# Fitting an antibody to a Vibrio transcriptional regulator

A glutamate sits midway along an acidic helix, its charge right beside a patch of hydrophobic side chains. It belongs to our target, a transcriptional regulator from Vibrio (possibly just one domain), and the binder facing it is an antibody Fv.

Target: MNQSILFSDQVTWDDTTEMVEFHAHQSGMLIVCLVSLEKLAQLAYQKEVAKHEAVAIFDSVRFDIEEIAEALIEDESFDEQGKIIIR

Starting design: VH: QVQLVESGPEMRKPGESLKISCKTSGYTFTRFGIAWVRQLPGKGLQWMGIIAPHLFFERYHPSVQGHVTMSTDSSLTTAYLQWSSLKASDTGIYYCARRDRDDYGRSYLDSWGQGTLVTVSS VL: DIQLTQSPDSLAVSLGERATINCKSSQSLYSLRFQKDRFAWYQHKSGQPPKLLFFWNSTRASGVSDRFSGSGSGTDFTLTIDNLQAEDVALYYCQHNPGLKYNFGQGTKLEIK

The two are predicted to dock like this:
Amino acid sequence: MNQSILFSDQVTWDDTTEMVEFHAHQSGMLIVCLVSLEKLAQLAYQKEVAKHEAVAIFDSVRFDIEEIAEALIEDESFDEQGKIIIR
Amino acid sequence: QVQLVESGPEMRKPGESLKISCKTSGYTFTRFGIAWVRQLPGKGLQWMGIIAPHLFFERYHPSVQGHVTMSTDSSLTTAYLQWSSLKASDTGIYYCARRDRDDYGRSYLDSWGQGTLVTVSS
Amino acid sequence: DIQLTQSPDSLAVSLGERATINCKSSQSLYSLRFQKDRFAWYQHKSGQPPKLLFFWNSTRASGVSDRFSGSGSGTDFTLTIDNLQAEDVALYYCQHNPGLKYNFGQGTKLEIK
């Protein structure tokens, strides 16, 4: 059985958590992933990232974020709501 | 030319601390991860963990999490593996290896240090 | 977790002959994300560091002799060494590398008969 993790192209800003939301799929299960502005700034080598530029910055460092998310999913490092949080 | 040069052999007693090093050259240190792989007596290769400065991320194998600490010093282009309290079962050879990285998801260990023999005996 | 089982654990092959080493995984190693098997072979000679032979299953690493070939897919992989030379005596490891994690097979010892 193939347990490959796939990421959706859609990326949105989540006002509630103040993070960028993206999605992964594994074995037909939807996995909600969130990445903080601070992490985006680190990966993009910027001092800070404003929320209005967050999705664009995410797209520029997407492969790095997906690599981290894949590792966390494989470790089953889900929060209490079943989400992957990248800070 | 990419090189990883590890620190020399170490002899220690159980309970002692140890920090071994992996000095790198020939590439941009902060753009690649460093994996640590060990070979215990009579065993095969076992991945211990990876530290990825370009991702601001590190990950340990469960069998060594809490027992060892990985770190880096970018100004010295050096990776470190450290024990606060060694066990006799830590006796073995410890390799550092560079994680290959590109936009196509390559993650293989393409360059290796010569290995550090760590002997822990009571 | 994915287990990699190599066979045989050891083999002895005459100089000039063909050595065959198999690696079987408990799950498919084919990545839908990258459309390739996330699988590698390493050679570990006594007194030397491990050396990468193949990545993405069958892609030859720099400096690896044409006598070596990697084949298979999904759950079954094979390393073949043609025209065996004395310098090929080593331990051989298969590996699955799912992102920031590395799983090695138990190793196969190759000796000259």
């Amino acid at each position: 059985m193939n347990q490959s993790i796939l990421f959706s192209d859609q990326v949105t800003w989540d006002d509630t958590t103040e993070m960028v939301e993206f999605h992964a799929h594994q074995s037909g299960m939807l996995i909600v992933c969130l990445v903080s502005l601070e992490k985006l700034a680190q990966l993009a080598y910027q001092k800070e990232v404003a929320k209005h530029e967050a999705v664009a910055i995410f797209d520029s460092v997407r492969f790095d974020i997906e690599e981290i998310a894949e590792a966390l999913i494989e470790d089953e490092s889900f929060d209490e709501q079943g989400k992957i949080i990248i800070r | 030319q990419v090189q990883l040069v590890e620190s020399g052999p170490e002899m220690r007693k159980p309970g002692e601390s140890l920090k071994i090093s992996c000095k790198t050259s020939g590439y941009t240190f902060t753009r690649f991860g460093i994996a640590w792989v060990r070979q215990l007596p009579g065993k095969g290769l076992q991945w211990m963990g990876i530290i990825a400065p370009h991702l601001f991320f590190e990950r340990y194998h469960p069998s060594v999490q809490g027992h060892v600490t990985m770190s880096t010093d970018s100004s010295l282009t050096t990776a470190y593996l450290q024990w606060s309290s060694l066990k006799a079962s830590d006796t073995g050879i410890y390799y550092c290896a560079r994680r290959d990285r590109d936009d196509y998801g390559r993650s293989y260990l393409d360059s290796w240090g010569q290995g550090t023999l760590v002997t822990v005996s009571s | 977790d994915i287990q990699l089982t190599q066979s045989p654990d050891s083999l002895a092959v005459s100089l000039g002959e063909r050595a065959t080493i198999n690696c079987k995984s408990s799950q498919s190693l084919y990545s839908l994300r990258f459309q390739k098997d996330r699988f590698a072979w390493y050679q570990h000679k006594s007194g030397q560091p491990p050396k990468l032979l193949f990545f993405w299953n069958s892609t030859r690493a720099s400096g690896v002799s044409d006598r070596f070939s990697g084949s298979g897919s999904g759950t079954d992989f094979t390393l073949t060494i043609d025209n065996l030379q004395a310098e090929d005596v080593a331990l051989y490891y298969c590996q699955h590398n799912p992102g920031l994690k590395y799983n090695f097979g138990q190793g196969t010892k190759l000796e000259i008969k």

Every structure and binding outcome here comes from computation, not measurement. The prefixes H: and L: mark the binder's heavy and light chains, while target residues, such as that glutamate, Glu67, have none. Numbering runs sequentially along each chain rather than following an antibody scheme.

## The loops along the acidic helix

Q: H:Asp103 rests against Phe63, L:Pro98 against Glu74, and L:Leu100 against Glu67 and Ala71. What does H:p.Asp103Arg/L:p.Pro98Ser/L:p.Leu100Ala do?

A: Predicted binding is sharply reduced, and the candidate has no reliable placement on the target. Lost hydrophobic contact from the light chain may be responsible, though no edit is tested alone.

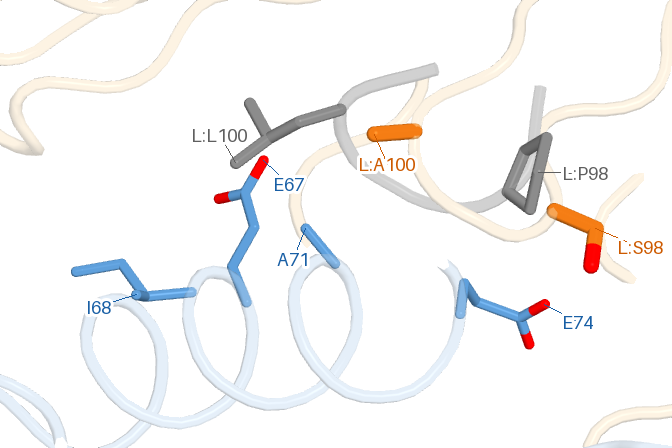
L:p.Leu100Ala/L:p.Pro98Ser, with old side chains gray, new ones orange, and target residues Glu67, Ile68, Ala71 and Glu74 blue. In every panel, a dashed line is a polar contact in that particular model; only those that persist from model to model count as bonds in the text.

Q: H:Leu55 lies against Asp64, Glu67 and Ile68, with a backbone hydrogen bond to Lys39. L:Leu32 touches Ser4 and Leu6, and L:Leu100 covers Glu67 and Ala71. How does H:p.Leu55Phe/L:p.Leu32Val/L:p.Leu100Lys fare?

A: It is predicted to bind far worse. The pose is too uncertain to read, but a ring or a charge may fit poorly where leucine meets the helix.

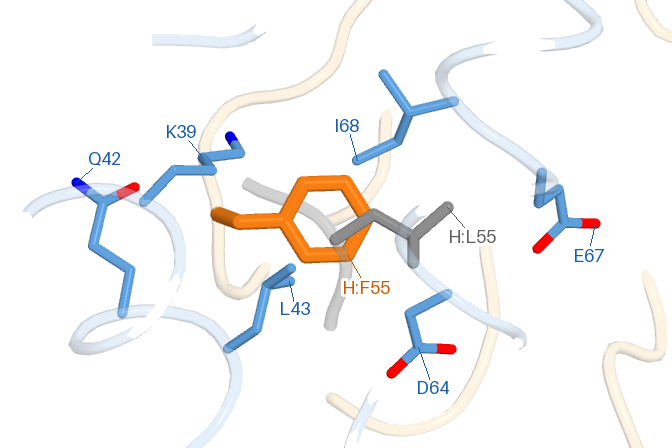
H:p.Leu55Phe overlaid on the earlier pose, near Lys39, Asp64, Glu67 and Ile68.

Q: Next to H:Leu55 and its helix contacts, H:Phe56 touches Lys39, Gln42 and Leu43. H:Arg59 contacts Ala71 and forms salt bridges with Glu74 and Asp75. What about H:p.Leu55Tyr/H:p.Phe56Val/H:p.Arg59Trp?

A: Predicted binding is greatly reduced, with no trustworthy pose. Both candidates with a ring at H:55 fare badly, which suggests limited room, although each carries other edits.

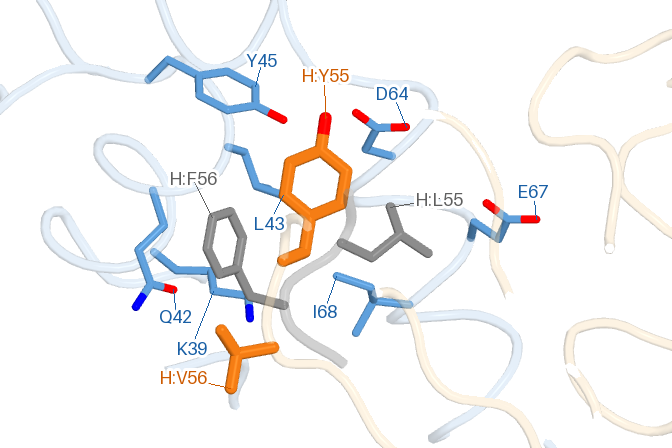
H:p.Leu55Tyr/H:p.Phe56Val overlaid on the earlier pose, near Lys39, Gln42, Leu43, Asp64 and Ile68.

Q: H:Arg59 pairs with Glu74 and Asp75, H:Arg99 pairs with Glu67, and H:Asp103 touches Phe63. What follows from H:p.Arg59Gln/H:p.Arg99His/H:p.Asp103Arg?

A: Predicted binding is improved, and this candidate replaces the start as the running best. H:Gln59 keeps a hydrogen bond to the Ala71 backbone, H:His99 hydrogen-bonds to Glu67, and H:Arg103 only grazes Phe63. Meanwhile, H:Arg101 gains packing and a salt bridge with Glu67. Neutral hydrogen bonding may therefore be enough at H:59 and H:99.

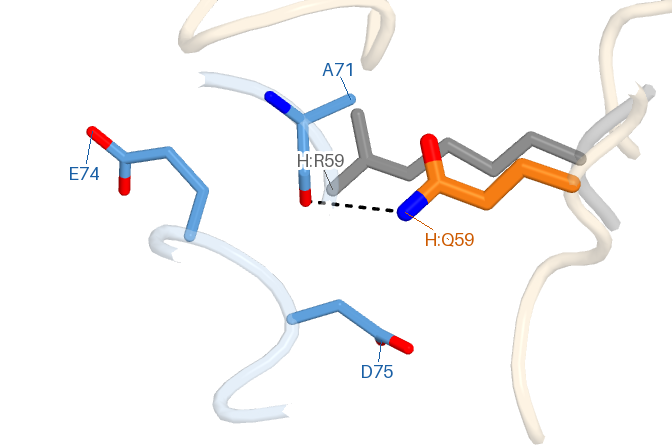
H:p.Arg59Gln with Ala71, Glu74 and Asp75.

## CDR-L1 and the target's N-terminus

Q: L:Tyr30 makes a backbone hydrogen bond to Ser4. What happens with L:p.Tyr30Leu alone?

A: The candidate is predicted to bind much worse. L:Leu30 finds no lasting contact and the pose shifts. New contacts form at Glu74 and Asp75, while H:Phe57 leaves Ala71 and H:His99 loses Glu67. The old backbone bond does not explain why the side chain matters in this setting.

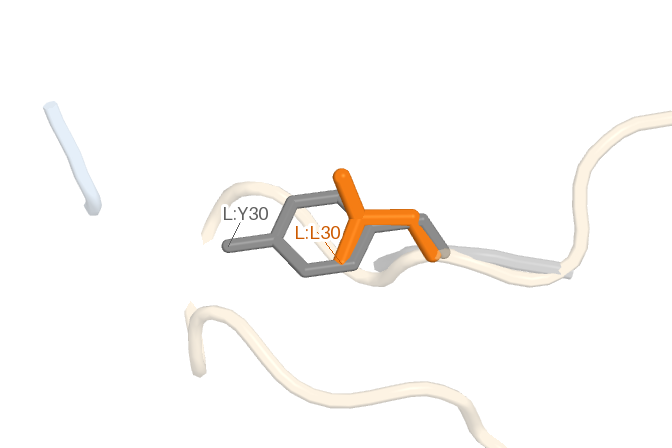
L:p.Tyr30Leu, with the earlier binder overlaid on the candidate's pose and no target residue near enough to draw.

Q: L:Tyr30 and L:Leu32 both make backbone bonds to Ser4, and the leucine nestles among Asn2, Ser4 and Leu6. How does L:p.Tyr30Ile/L:p.Leu32Trp/L:p.Leu100Pro do, given that it also replaces the leucine on Glu67 and Ala71?

A: Predicted binding is heavily reduced, and no dependable pose emerges. Tryptophan may crowd the N-terminus, or proline may distort CDR-L3.

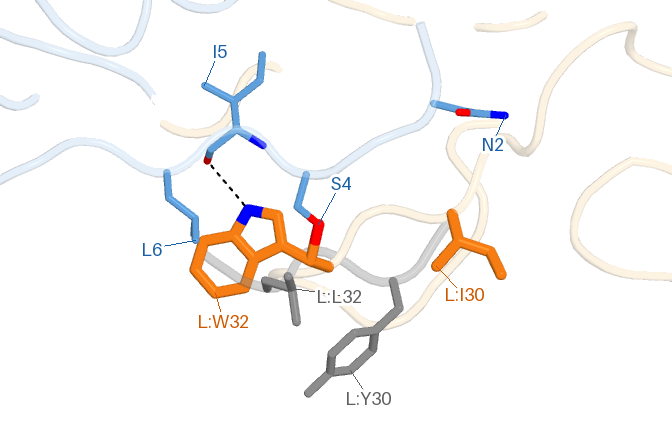
L:p.Leu32Trp/L:p.Tyr30Ile with Asn2, Ser4, Ile5 and Leu6.

Q: H:Phe57 covers Ile68, Ala71 and Leu72, H:Arg103 brushes Phe63, and L:Leu32 meets Asn2, Ser4 and Leu6. What comes of H:p.Phe57Thr/H:p.Arg103Glu/L:p.Leu32Met?

A: It is predicted to bind far worse and cannot be placed with confidence. Threonine probably covers the hydrophobic patch poorly, and glutamate may be repelled by the acidic helix.

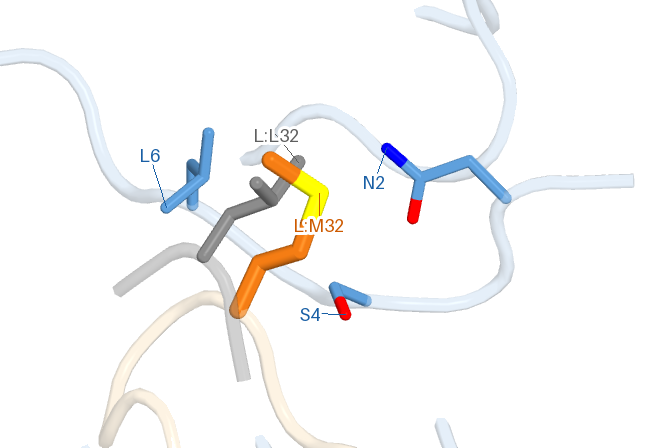
L:p.Leu32Met with Asn2, Ser4 and Leu6.

## Around Glu67 and Ser4

Q: H:His54 only skims Leu43, Tyr45, Asp64 and Glu67, while L:Tyr30 bonds to Ser4. What does H:p.His54Tyr/L:p.Tyr30Leu bring?

A: Predicted binding is improved, and both edits carry forward. H:Tyr54 lies against Glu67 and hydrogen-bonds to it. L:Leu30 makes backbone bonds to Asn2 and Ser4, though L:Leu32 loses Leu6. Because the light-chain edit fares badly alone, the rescue points to H:Tyr54, which plausibly steadies the pose through Glu67.

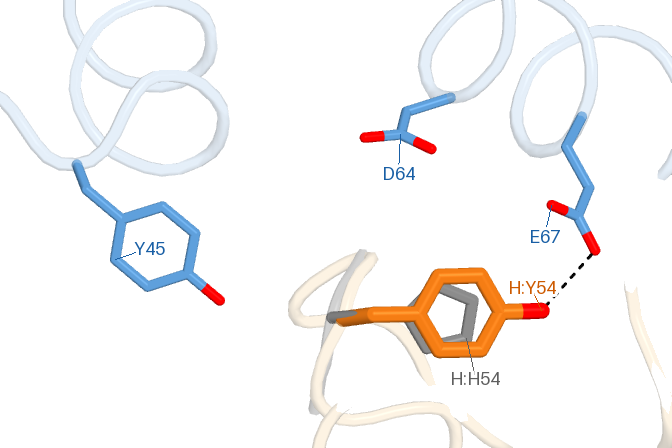
H:p.His54Tyr with Tyr45, Asp64 and Glu67.

Q: L:Ser31 has only faint contact with Ser4. Does L:p.Ser31Asn matter?

A: Yes, the candidate is predicted to bind better and becomes the running best. L:Asn31 scarcely reaches Ser4 and Glu70. Elsewhere, H:Asp102 settles against Glu67, close to the like charge of Glu70, and H:Arg101 loses its bridge to Glu67. These contacts offer no clear explanation.

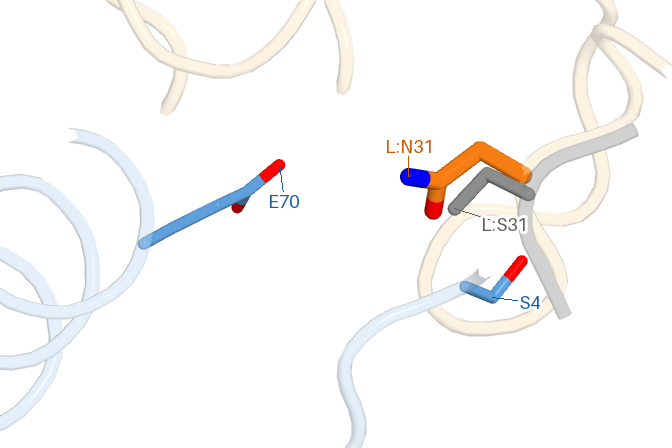
L:p.Ser31Asn with Ser4 and Glu70.

## The helix's far end and the light chain

Q: H:Phe57 sits on Ile68, Ala71 and Leu72, L:Leu30 bonds to Asn2 and Ser4, and L:Pro98 touches Glu74. What is the effect of H:p.Phe57Ala/L:p.Leu30Lys/L:p.Pro98Ile?

A: Predicted binding is steeply reduced. The antibody adopts a different pose, with H:Ala57 grazing Gln42, L:Lys30 grazing Met1, and L:Ile98 against Met1 and Glu67. Removing the phenyl ring may release a hydrophobic anchor.

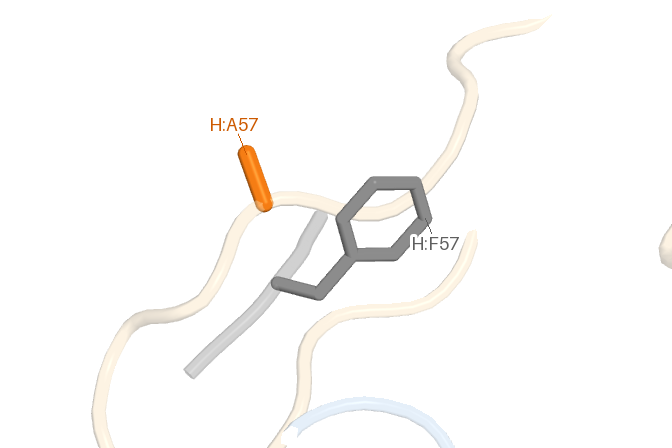
H:p.Phe57Ala, with the earlier binder overlaid on the candidate's pose and no target residue within drawing range.

Q: L:Leu30 bonds to Asn2 and Ser4, while L:Lys101 leans on Glu74 and hydrogen-bonds to its backbone. How about L:p.Leu30Tyr/L:p.Lys101Arg?

A: Predicted binding is essentially unchanged, so the running best stays. L:Tyr30 keeps the backbone bond to Asn2, and L:Arg101 forms a salt bridge with Asp75, apparently an even trade.

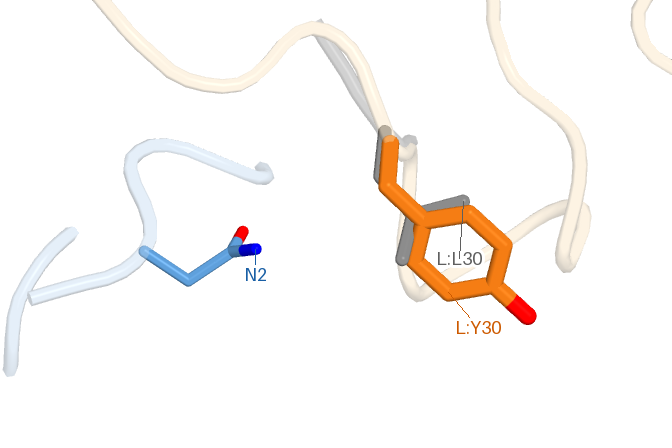
L:p.Leu30Tyr with Asn2.

## The heavy-chain loops and the CDR-L1 rim

Q: H:His99 hydrogen-bonds to Glu67. What does the reversal H:p.His99Arg do?

A: It leaves predicted binding about the same and is not kept. Both H:Arg99 and H:Arg101 now bridge to Glu67, while H:Tyr54 and H:Asp102 stop packing against it. The gains and losses may cancel.

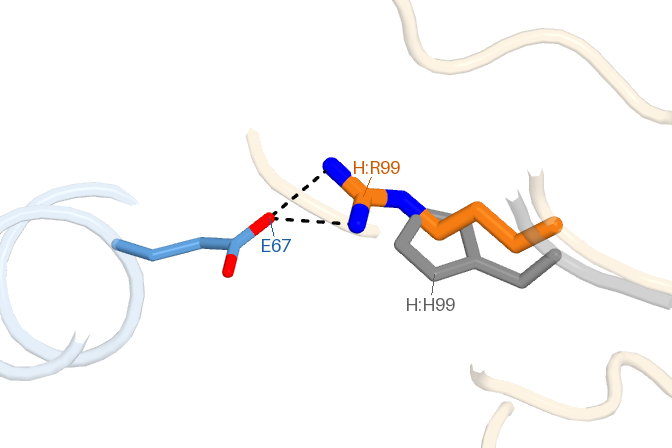
H:p.His99Arg with Glu67.

Q: H:Tyr54 holds Glu67, H:Phe56 contacts Lys39, Gln42, Leu43 and Tyr45, and L:Asn31 lightly touches Ser4 and Glu70. Where does H:p.Tyr54Leu/H:p.Phe56Trp/L:p.Asn31Val lead?

A: This candidate is predicted to bind much worse, and its pose is unresolved. Leucine lacks tyrosine's hydroxyl and tryptophan may be too large, so either could contribute.

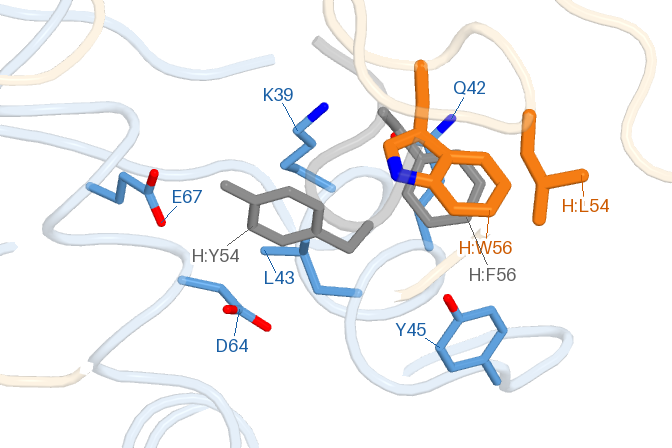
H:p.Phe56Trp/H:p.Tyr54Leu overlaid on the earlier pose, near Lys39, Gln42, Leu43, Tyr45 and Glu67.

Q: H:Arg101 forms a salt bridge with Asp64, L:Ser28 brushes Asn2, and L:Arg38 pairs with Glu70. What results from H:p.Arg101Gln/L:p.Ser28Pro/L:p.Arg38Lys?

A: Predicted binding is improved, giving a new running best. H:Gln101 hardly reaches Asp64 and Glu67, and neither L:Pro28 nor L:Lys38 keeps a stable contact. L:Leu32 regains Leu6, while L:Arg33 loses its bridge to Glu66. Proline might stiffen CDR-L1 helpfully, but the contacts leave the cause open.

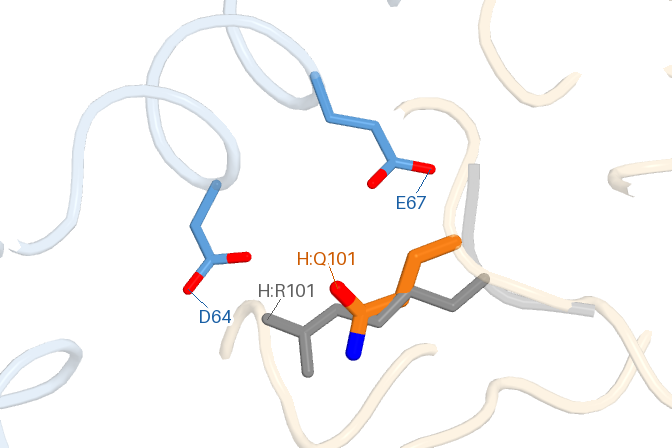
H:p.Arg101Gln with Asp64 and Glu67.

Q: H:Phe57 covers Ile68, Ala71 and Leu72, H:Arg103 now rests on Phe63, and L:Leu30 bonds to Asn2 and Ser4. How does H:p.Phe57Trp/H:p.Arg103Tyr/L:p.Leu30Val compare?

A: Predicted binding is strongly reduced, with no credible pose to inspect. Tryptophan may overfill the patch, or beta-branched valine may disturb the backbone bonds.

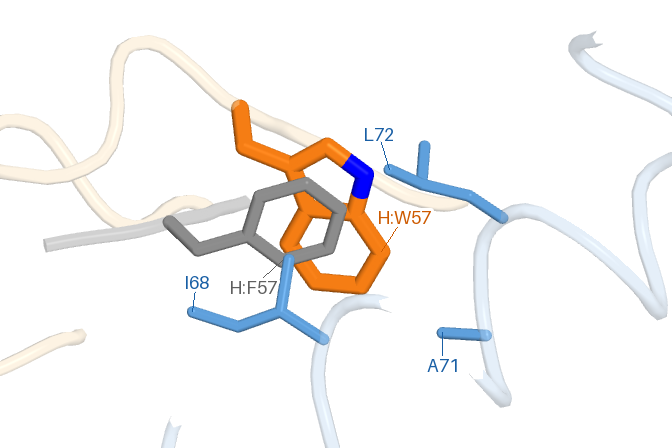
H:p.Phe57Trp with Ile68, Ala71 and Leu72.

## The whole interface

The overall best combines H:p.His54Tyr/H:p.Arg59Gln/H:p.Arg99His/H:p.Arg101Gln/H:p.Asp103Arg with L:p.Ser28Pro/L:p.Tyr30Leu/L:p.Ser31Asn/L:p.Arg38Lys. It is predicted to bind far better than the start, through a confidently modelled interface.

Final design: VH: QVQLVESGPEMRKPGESLKISCKTSGYTFTRFGIAWVRQLPGKGLQWMGIIAPYLFFEQYHPSVQGHVTMSTDSSLTTAYLQWSSLKASDTGIYYCARHDQDRYGRSYLDSWGQGTLVTVSS VL: DIQLTQSPDSLAVSLGERATINCKSSQPLLNLRFQKDKFAWYQHKSGQPPKLLFFWNSTRASGVSDRFSGSGSGTDFTLTIDNLQAEDVALYYCQHNPGLKYNFGQGTKLEIK

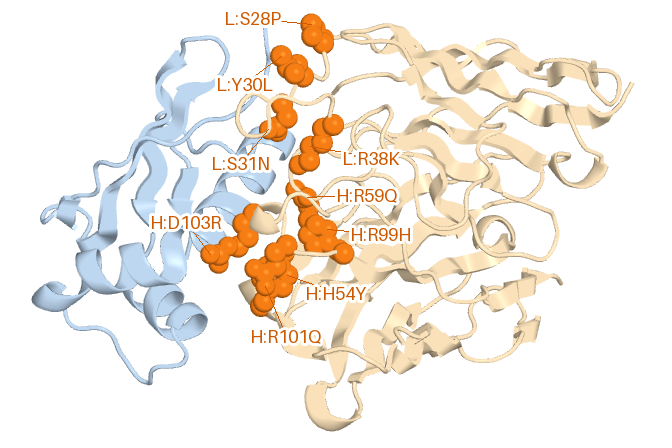
The final complex, with the target pale blue, the binder pale orange, and side chains that differ from the start as orange spheres.

The predictions favor a closely fitted hydrophobic core: H:Leu55 against Asp64, Glu67 and Ile68, H:Phe56 against Gln42, Leu43 and Tyr45, H:Phe57 over Ile68, Ala71 and Leu72, and L:Leu100 against Glu67 and Ala71. Around Glu67 they favor hydrogen-bond donors, with tyrosine at H:54 and either histidine or arginine at H:99. At the target's N-terminus they favor backbone bonds from L:Leu32 and from L:30, where leucine is tolerated alongside H:Tyr54.

They disfavor shrinking, enlarging or charging the core, although that evidence comes entirely from combined edits. Nor do they reward simply adding salt bridges. Acidic as this helix is, predicted binding improves in candidates that give up such pairings while keeping their hydrophobic fit.